The target is the ribonuclease P protein component from a Verrucomicrobiota bacterium.

Target sequence: MPAEERERYRFPKACRLSRSIEFQLVRQAGKAWTGRHLVLAVLVRADTDRPHLGIVTTRKVGTAVIRNRIRRRIREIFRLHQFELISGIWLVTIARMSAATARFKDLERDWLRLAERASILARS

Starting antibody Fv, numbered sequentially along each chain: VH: EVQLVESGGGLVKPGGSLRLSCAASGFTFSDYAMHWVRQTPEKRLEWVATITGNGGSTYFPDSVKGRFTISRDNAKNSLYLQMNSLRAEDTAVYYCARDTIGFANLITLEMDVWGQGTTVTVSS VL: DIVMTQTPLSLSVTPGQPASISCKSSQRLVDINGNNPLNWYLQKPGQSPQLLIYYASNRYSGVPDRFSGSGSGTDFTLKISRVEAEDVGVYYCMQYYQLPPTFGGGTKVEIK

Predicted structure:
């Protein structure tokens, strides 16, 4: 994937999971991998050309301000790496309690390791 | 409020059978893997069984494999442990416990909610 | 099975003083991501166990910051920086690197 496409990527709303049924489908039929800060869950979808991202932050993770900050950081990680992912997936990223105090680079490393374990990184 | 309540303990002779129940409330039961953990009279903790949220996979240690069966009824928010061919060493307080992360196929073995326990005594 | 060995078996601690509990595993607890799948639980008198620490060092929700976990490989430690009356009970480590998950024998903490 050309490096210059990664520098100014946009994340359109059409690629965001937002409906409760979408999250329920991933929870019930998807596969999940756990890390120190994040959980990554993947559902294969033949009906989409691009990865779709859902984000879960429960009240256990922190205040609304903390949860919004975590969501913004997870969206940034996805935006930076979205063209490294295979197509035809719905991807849910769940914040664990430690995500509230993790450095951005630690969240990004955790996310990338989980994506590798999930076999959703495209081969170069 | 998340709660787990065990029942069905009692006195039983060696070779007998007993069925334990665990009633769950305050969370989406079908999302979570569930566990049975027992505490011996010597206060040692021993893992006994695990079942995935969707009921698709079950796991046991060798000490109870073939004698114990774990099941769940997601419509009734209930977890069960069927114990057959009971031995004196099965005497313990039996706890049900919830996995920390709710995905129907995920097991973390990080148990954040425990019931009060039910006592099983196996004696001649 | 992985054997988990806790020391000491019991501690008697003056209120406000630190406490330290050791947990050693019979084999390395390092997953492919470099994490250490080890829990710490507290069982207060008359209660069921409660989760304190996951992944050796991560405090679970609502756990006071006077509790800290550390260690890697085979050697793990739970520290309480200032013991309070509510910290009385039996502390258990548990490995969840592989099945079956196995618990340490417990360390009883008392106030003296």
């Amino acid at each position: 994937m050309p490096a210059e496409e990664r520098e100014r990527y946009r994340f359109p709303k059409a690629c965001r999971l937002s409906r409760s049924i979408e999250f329920q489908l991933v929870r019930q039929a998807g596969k999940a991998w756990t890390g120190r800060h994040l959980v990554l869950a993947v559902l294969v979808r033949a009906d989409t050309d691009r990865p779709h991202l859902g984000i879960v932050t429960t009240r256990k993770v922190g205040t609304a301000v903390i949860r919004n900050r975590i969501r913004r950081r997870i969206r940034e990680i996805f935006r930076l790496h979205q063209f490294e992912l295979i197509s035809g997936i719905w991807l849910v990223t769940i914040a664990r309690m430690s995500a509230a105090t993790a450095r951005f680079k630690d969240l990004e490393r955790d996310w990338l390791r989980l994506a590798e374990r999930a076999s959703i990184l495209a081969r170069s | 409020e998340v709660q787990l309540v065990e029942s069905g303990g009692g006195l039983v002779k060696p070779g007998g059978s007993l069925r334990l129940s665990c009633a769950a409330s305050g969370f989406t039961f079908s999302d979570y893997a569930m566990h049975w953990v027992r505490q011996t009279p010597e206060k040692r903790l021993e893992w006994v069984a695990t079942i995935t949220g969707n009921g698709g996979s079950t796991y046991f240690p060798d000490s109870v494999k073939g004698r114990f069966t774990i099941s769940r009824d997601n419509a009734k928010n209930s977890l069960y442990l069927q114990m057959n061919s009971l031995r004196a060493e099965d005497t313990a307080v039996y706890y049900c416990a919830r996995d920390t992360i709710g995905f129907a196929n995920l097991i973390t073995l990080e148990m954040d909610v425990w019931g009060q326990g039910t006592t099983v005594t196996v004696s001649s | 099975d992985i054997v988990m060995t806790q020391t000491p078996l019991s501690l008697s601690v003056t209120p406000g003083q630190p406490a330290s509990i050791s947990c050693k595993s019979s084999q390395r607890l390092v997953d492919i991501n470099g994490n250490n799948p080890l829990n710490w639980y507290l069982q207060k008198p008359g209660q069921s166990p409660q989760l304190l620490i996951y992944y050796a060092s991560n405090r679970y929700s609502g756990v006071p910051d006077r509790f800290s976990g550390s260690g890697s490989g085979t050697d793990f430690t739970l520290k309480i920086s200032r013991v309070e009356a509510e910290d009385v009970g039996v502390y258990y480590c548990m490995q969840y690197y592989q099945l079956p998950p196995t618990f340490g024998g417990g360390t009883k903490v008392e106030i003296k």

Every structure here is computed, and every verdict on binding comes from a predicted score for the interface, not from a measurement.

## Step 1: VL N33D

VL N33, in CDR-L1, rests against R113 on a target helix. With aspartate in its place, the modelled interface improves, and this design becomes the template, the best so far and the base for further mutations. VL D33 keeps the R113 contact and adds a salt bridge to target R117. Engaging this second arginine, one helical turn along, is the likely benefit.

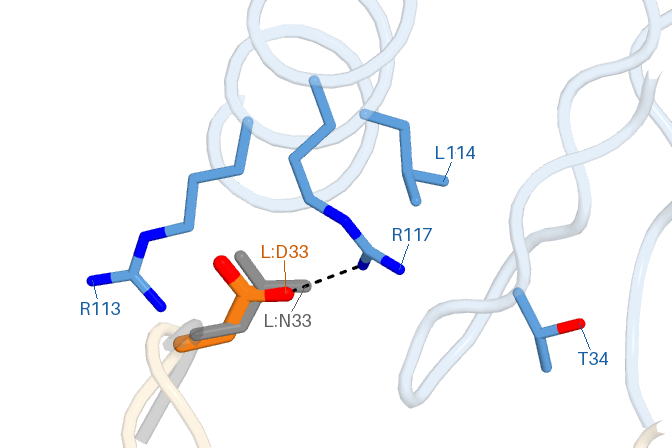
VL N33D beside target R113 and R117, with the old side chain gray, the new one orange and target residues blue. Only one of the repeated predictions is pictured each time, with dashes for its possible hydrogen bonds; some don't hold up in repeat predictions, and the text doesn't count them.

## Step 2: VH L109F / VL N35D

VH L109, in CDR-H3, has no stable contact with the target, while VL N35, in CDR-L1, hydrogen-bonds to target R36. The double mutant is predicted to bind worse and is set aside. VH F109 finds no partner. VL D35 forms a salt bridge with R36 but also lies near target D110, so repulsion may outweigh the attraction, although the two mutations cannot be judged separately.

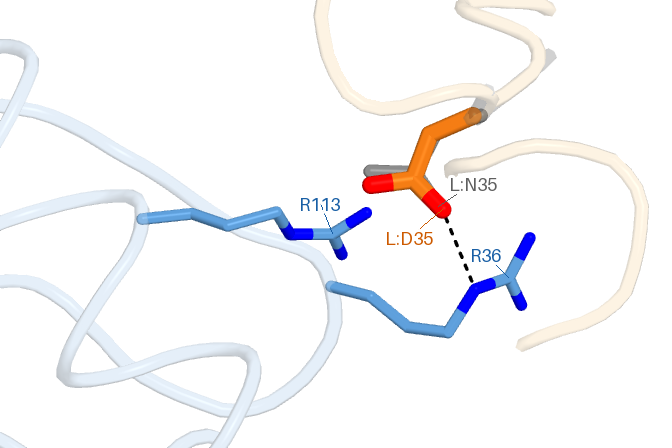
VL N35D with target R36 and R113.

## Step 3: VH T100S / VL I32S

VH T100, in CDR-H3, only grazes target R96, and VL I32, in CDR-L1, makes no lasting contact. The pair of serines is superior by the score, and both enter the template. VH S100 still just brushes R96 and VL S32 remains unengaged, so the contacts do not explain the gain.

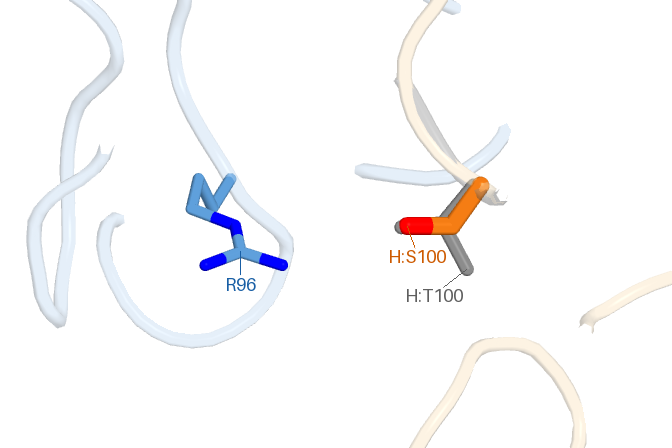
VH T100S near target R96.

## Step 4: VH S57N / VL Y97L

Neither VH S57 in CDR-H2 nor VL Y97 in CDR-L3 touches the target consistently. Together, the mutations are expected to enhance affinity, and both are kept. The new residues make no steady contacts either, and a hydrogen bond from VL Y60 to target K60 disappears. Nothing in these contacts accounts for the improvement.

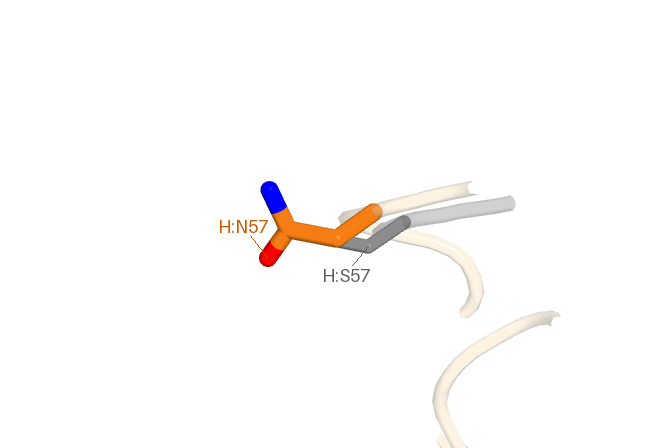
VH S57N, with no target residue near enough to draw.

## Step 5: VH I101W / VL Y55G

VH I101, in CDR-H3, lies against target V39 and R96. VL Y55, in CDR-L2, covers the target loop residues G35 and R36 and makes a backbone hydrogen bond with R36. The modelled interface deteriorates sharply, leaving the template unchanged.

VH W101 retains both neighbors and reaches target T34, but VL G55 loses its hold on the target. Nearby, VL S57 and VL N58 each lose a hydrogen bond to R36. Removing the tyrosine ring may unsettle this whole patch, though the bulky tryptophan could share the blame.

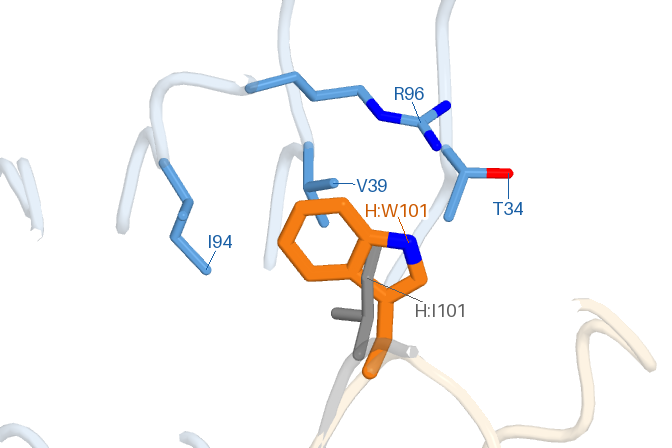
VH I101W among target T34, V39, I94 and R96.

## Step 6: VH F103D / VL D33L

VH F103, in CDR-H3, nestles against target V26 and R27 and the strand residues A32, A41 and I94. VL D33 touches target R113 and pairs with R117. This variant is predicted to bind far more weakly and is discarded. It cannot be placed reliably on the target, so its contacts are unknown. Putting a charge on a largely hydrophobic patch is probably costly, and losing the VL salt bridge may add to the cost.

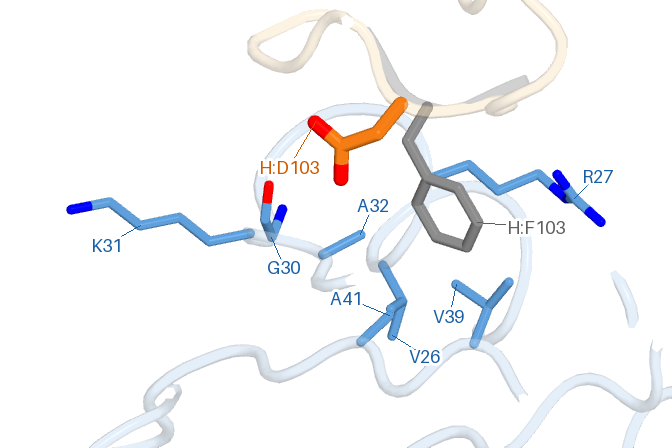
VH F103D overlaid on the template's pose, near target V26, R27, A32 and A41.

## Step 7: VH A104S

VH A104, in CDR-H3, makes a backbone-to-backbone hydrogen bond with target R27 and touches Q28, both helical residues. Serine is inferior by the score, so alanine stays. VH S104 preserves those contacts and even adds hydrogen bonds to the backbones of R27 and Q28. A polar group must shed water to make such bonds, and here they may not repay that cost or the extra bulk.

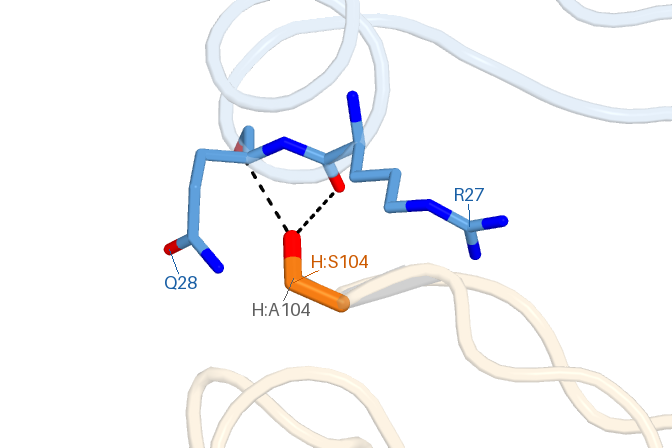
VH A104S beside target R27 and Q28.

## Step 8: VH E110D

VH E110, in CDR-H3, forms a salt bridge with R96 in a target loop. Shortening it to aspartate is expected to reduce affinity greatly, and the template keeps glutamate. The salt bridge survives, but other contacts shift: VH F103 trades target A32 for V92, and VH A104 trades target Q28 for G30. Perhaps the shorter acid reaches R96 only by pulling CDR-H3 into a poorer position, which a new salt bridge from VH D31 to target R27 does not offset.

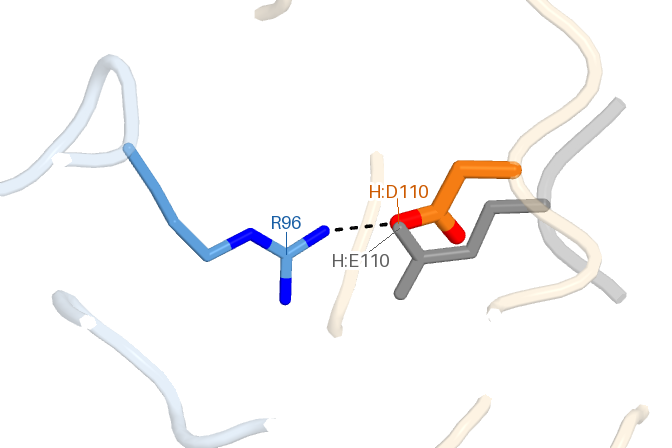
VH E110D with target R96.

## Step 9: VL Y54E

VL Y54, a framework residue next to CDR-L2, leans on target R96 and M97. With glutamate, the design is predicted to bind much worse and is dropped. VL E54 gains a salt bridge to R96, but the ring's packing is gone. VL Y55 also stops lying against target G35 and R36, and VL N35 loses its hydrogen bond to R36. A broad aromatic surface seems to matter more here than a complementary charge.

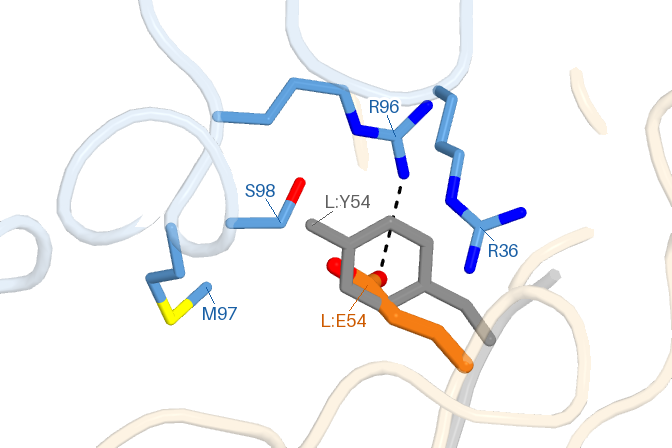
VL Y54E with target R36, R96, M97 and S98.

## Step 10: VL Y55D

This time VL Y55, with its packing against target G35 and R36 and its backbone hydrogen bond, is mutated alone. The result is far inferior by the score, and tyrosine is retained. VL D55 exchanges those contacts for a salt bridge to R36, while VL N35 loses its bond to that arginine. As with glycine in step 5, the likely problem is the absence of a ring to cover the target loop.

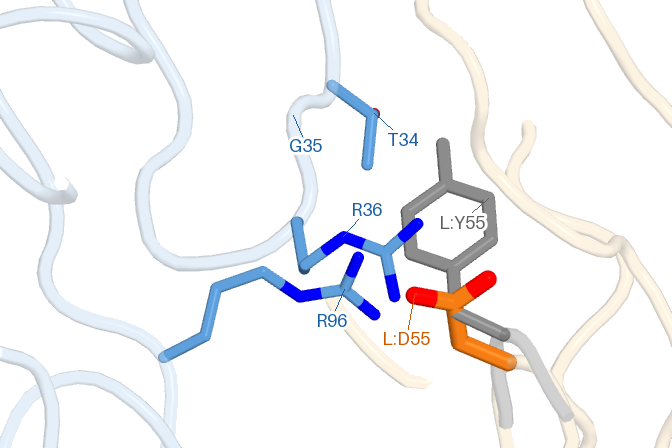
VL Y55D with target T34, G35, R36 and R96.

## Step 11: VL Y54F

This mutation removes only the hydroxyl from VL Y54, which sits against target R96 and M97. The modelled interface deteriorates, so the template stands. VL F54 still touches R96 but no longer M97, and VL Y55 loses its backbone hydrogen bond with target R36. The penalty is smaller than with glutamate, suggesting that the ring does part of the work and the hydroxyl helps position it.

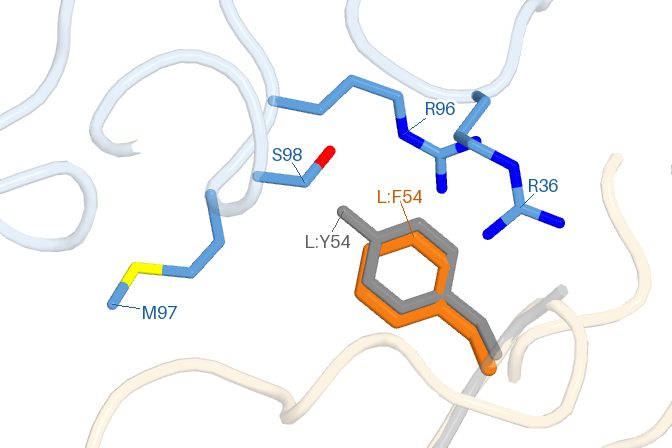
VL Y54F near target R36, R96, M97 and S98.

## Step 12: VH F103I

VH F103 spans target V26, R27, A32, A41 and I94. The isoleucine variant is predicted to bind more tightly and becomes the template. VH I103 touches only R27, A32 and I94, but VH S30 gains a backbone hydrogen bond with target Q28, and VL Y60 regains its bond to target K60. A more compact hydrophobic side chain may let the rest of the antibody settle closer.

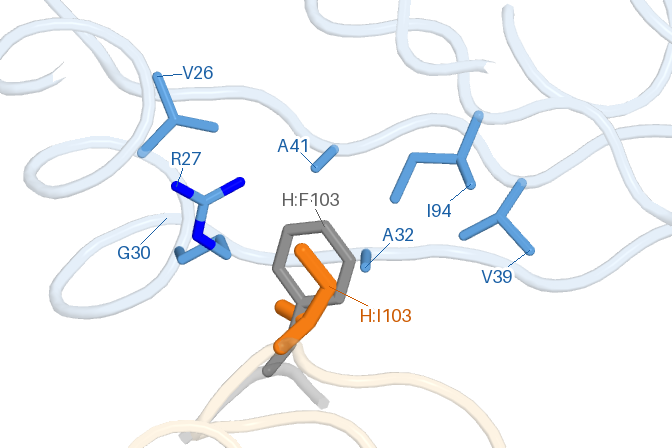
VH F103I among target V26, R27, A32, A41 and I94.

## Step 13: VL D33W

In the current template, VL D33 lies against target R113, makes a backbone hydrogen bond with it and forms the salt bridge to R117. A large drop in affinity is predicted for tryptophan, which is not adopted. No trustworthy bound arrangement emerges. Plausibly, the big ring fits poorly where a small polar side chain meets the two arginines.

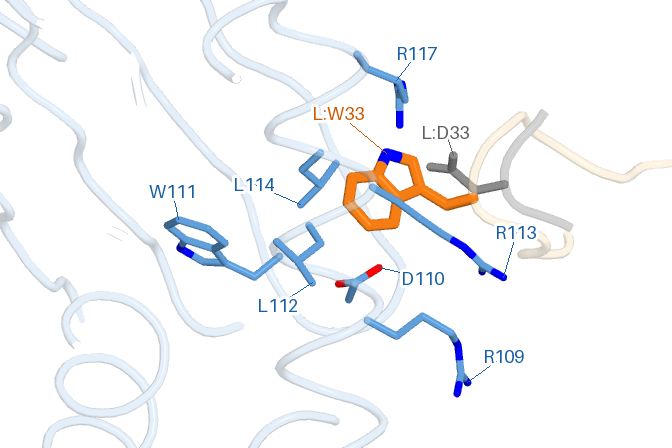
VL D33W overlaid on the template's pose, near target D110, R113, L114 and R117.

## Step 14: VL Y54S

Besides contacting target R96 and M97, VL Y54 now hydrogen-bonds to the backbone of target S98. The serine variant is predicted to bind more weakly and is not kept. VL S54 scarcely reaches R96, although VL Y55 picks up a contact with it. Serine offers a hydroxyl and phenylalanine a ring, but this site appears to favor having both.

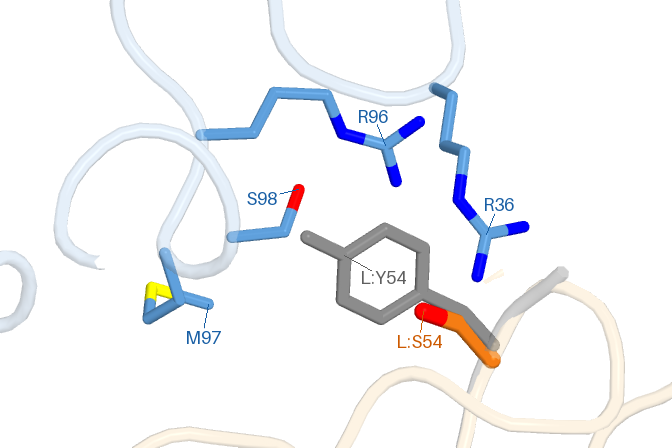
VL Y54S beside target R36, R96, M97 and S98.

## Step 15: VH A104Q

VH A104 still bonds to the backbone of target R27 and rests on Q28. Glutamine is expected to reduce affinity, so alanine remains. VH Q104 holds the same contacts, but in CDR-H1, VH S30 loses its hydrogen bonds to Q28 and VH D31 comes away from R27. Taken with the serine result, this suggests little tolerance for anything larger or more polar than alanine.

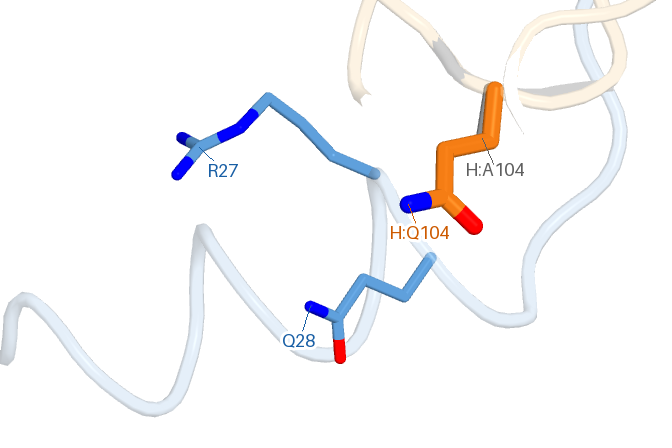
VH A104Q with target R27 and Q28.

## Step 16: VL D33N

VL D33, which engages target R113 and R117, reverts to the starting asparagine. Predicted binding is essentially unchanged, and the template keeps aspartate. VL N33 now touches and hydrogen-bonds to R117, whereas in the starting design it touched only R113. Reaching R117 may therefore matter more than carrying a charge, at least in this template.

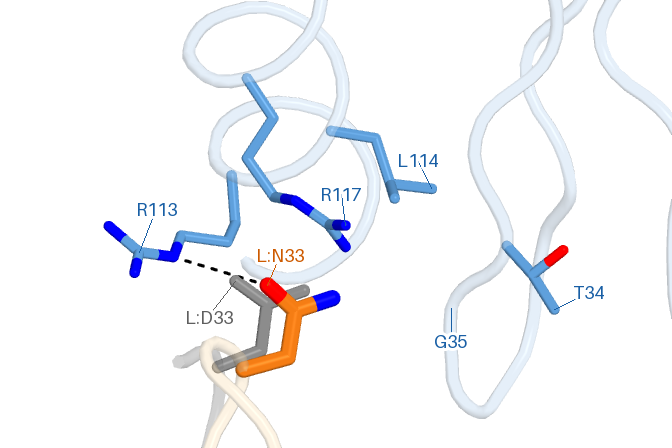
VL D33N near target T34, R113 and R117.

## Step 17: VH I103A / VH L106R

VH I103 contacts target R27, A32 and I94, and its CDR-H3 neighbor VH L106 also rests on A32. The double mutant is far inferior by the score and is rejected. Its position on the target is too uncertain to read contacts from. Alanine probably leaves the hydrophobic patch underfilled, while arginine brings positive charge toward an arginine-rich target; either or both could be responsible.

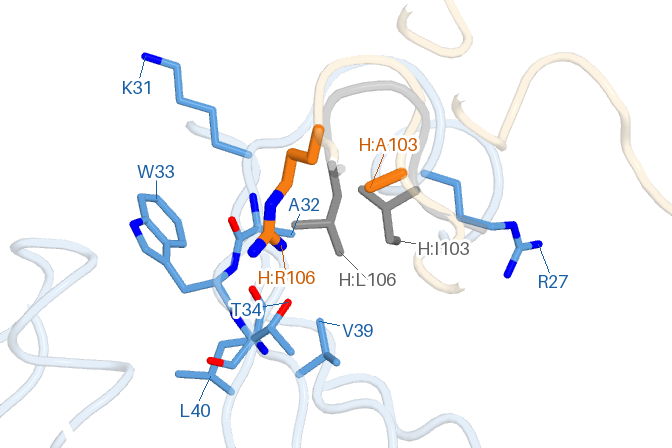
VH I103A / VH L106R overlaid on the template's pose, near target R27, K31, A32, T34 and V39.

## The final template and the target's preferences

The best design is the template from step 12, carrying VH S57N/T100S/F103I and VL I32S/N33D/Y97L. It is predicted to bind far better than the starting antibody, and its interface is modelled with confidence.

Final sequence: VH: EVQLVESGGGLVKPGGSLRLSCAASGFTFSDYAMHWVRQTPEKRLEWVATITGNGGNTYFPDSVKGRFTISRDNAKNSLYLQMNSLRAEDTAVYYCARDSIGIANLITLEMDVWGQGTTVTVSS VL: DIVMTQTPLSLSVTPGQPASISCKSSQRLVDSDGNNPLNWYLQKPGQSPQLLIYYASNRYSGVPDRFSGSGSGTDFTLKISRVEAEDVGVYYCMQYLQLPPTFGGGTKVEIK

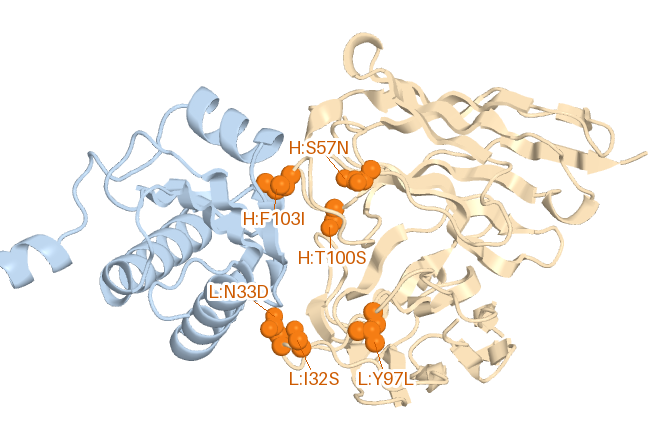
The final complex, with the target pale blue, the binder pale orange and side chains that differ from the start as orange spheres.

The predictions favor a hydrophobic CDR-H3 surface over the target's strands. VH 103 does best with isoleucine against target A32 and I94, flanked by VH I101 and VH L106, neither of which is tested alone. VH 104 favors a small alanine beside target R27 and Q28, and VH 110 favors the full length of glutamate for its salt bridge to target R96.

On VL, the predictions favor tyrosine at both 54 and 55, covering the target loops around R96 and R36. VL 33 suits a small polar residue that reaches target R117, with aspartate and asparagine about equal in the final template.

By these predictions, the changes to avoid are swapping either tyrosine for an acid, enlarging VH 104, putting a bulky residue at VL 33 and, probably, placing charge on the hydrophobic patch. Although this target is rich in arginine, a new salt bridge appears to help only when the surrounding packing survives and no like charge lies nearby.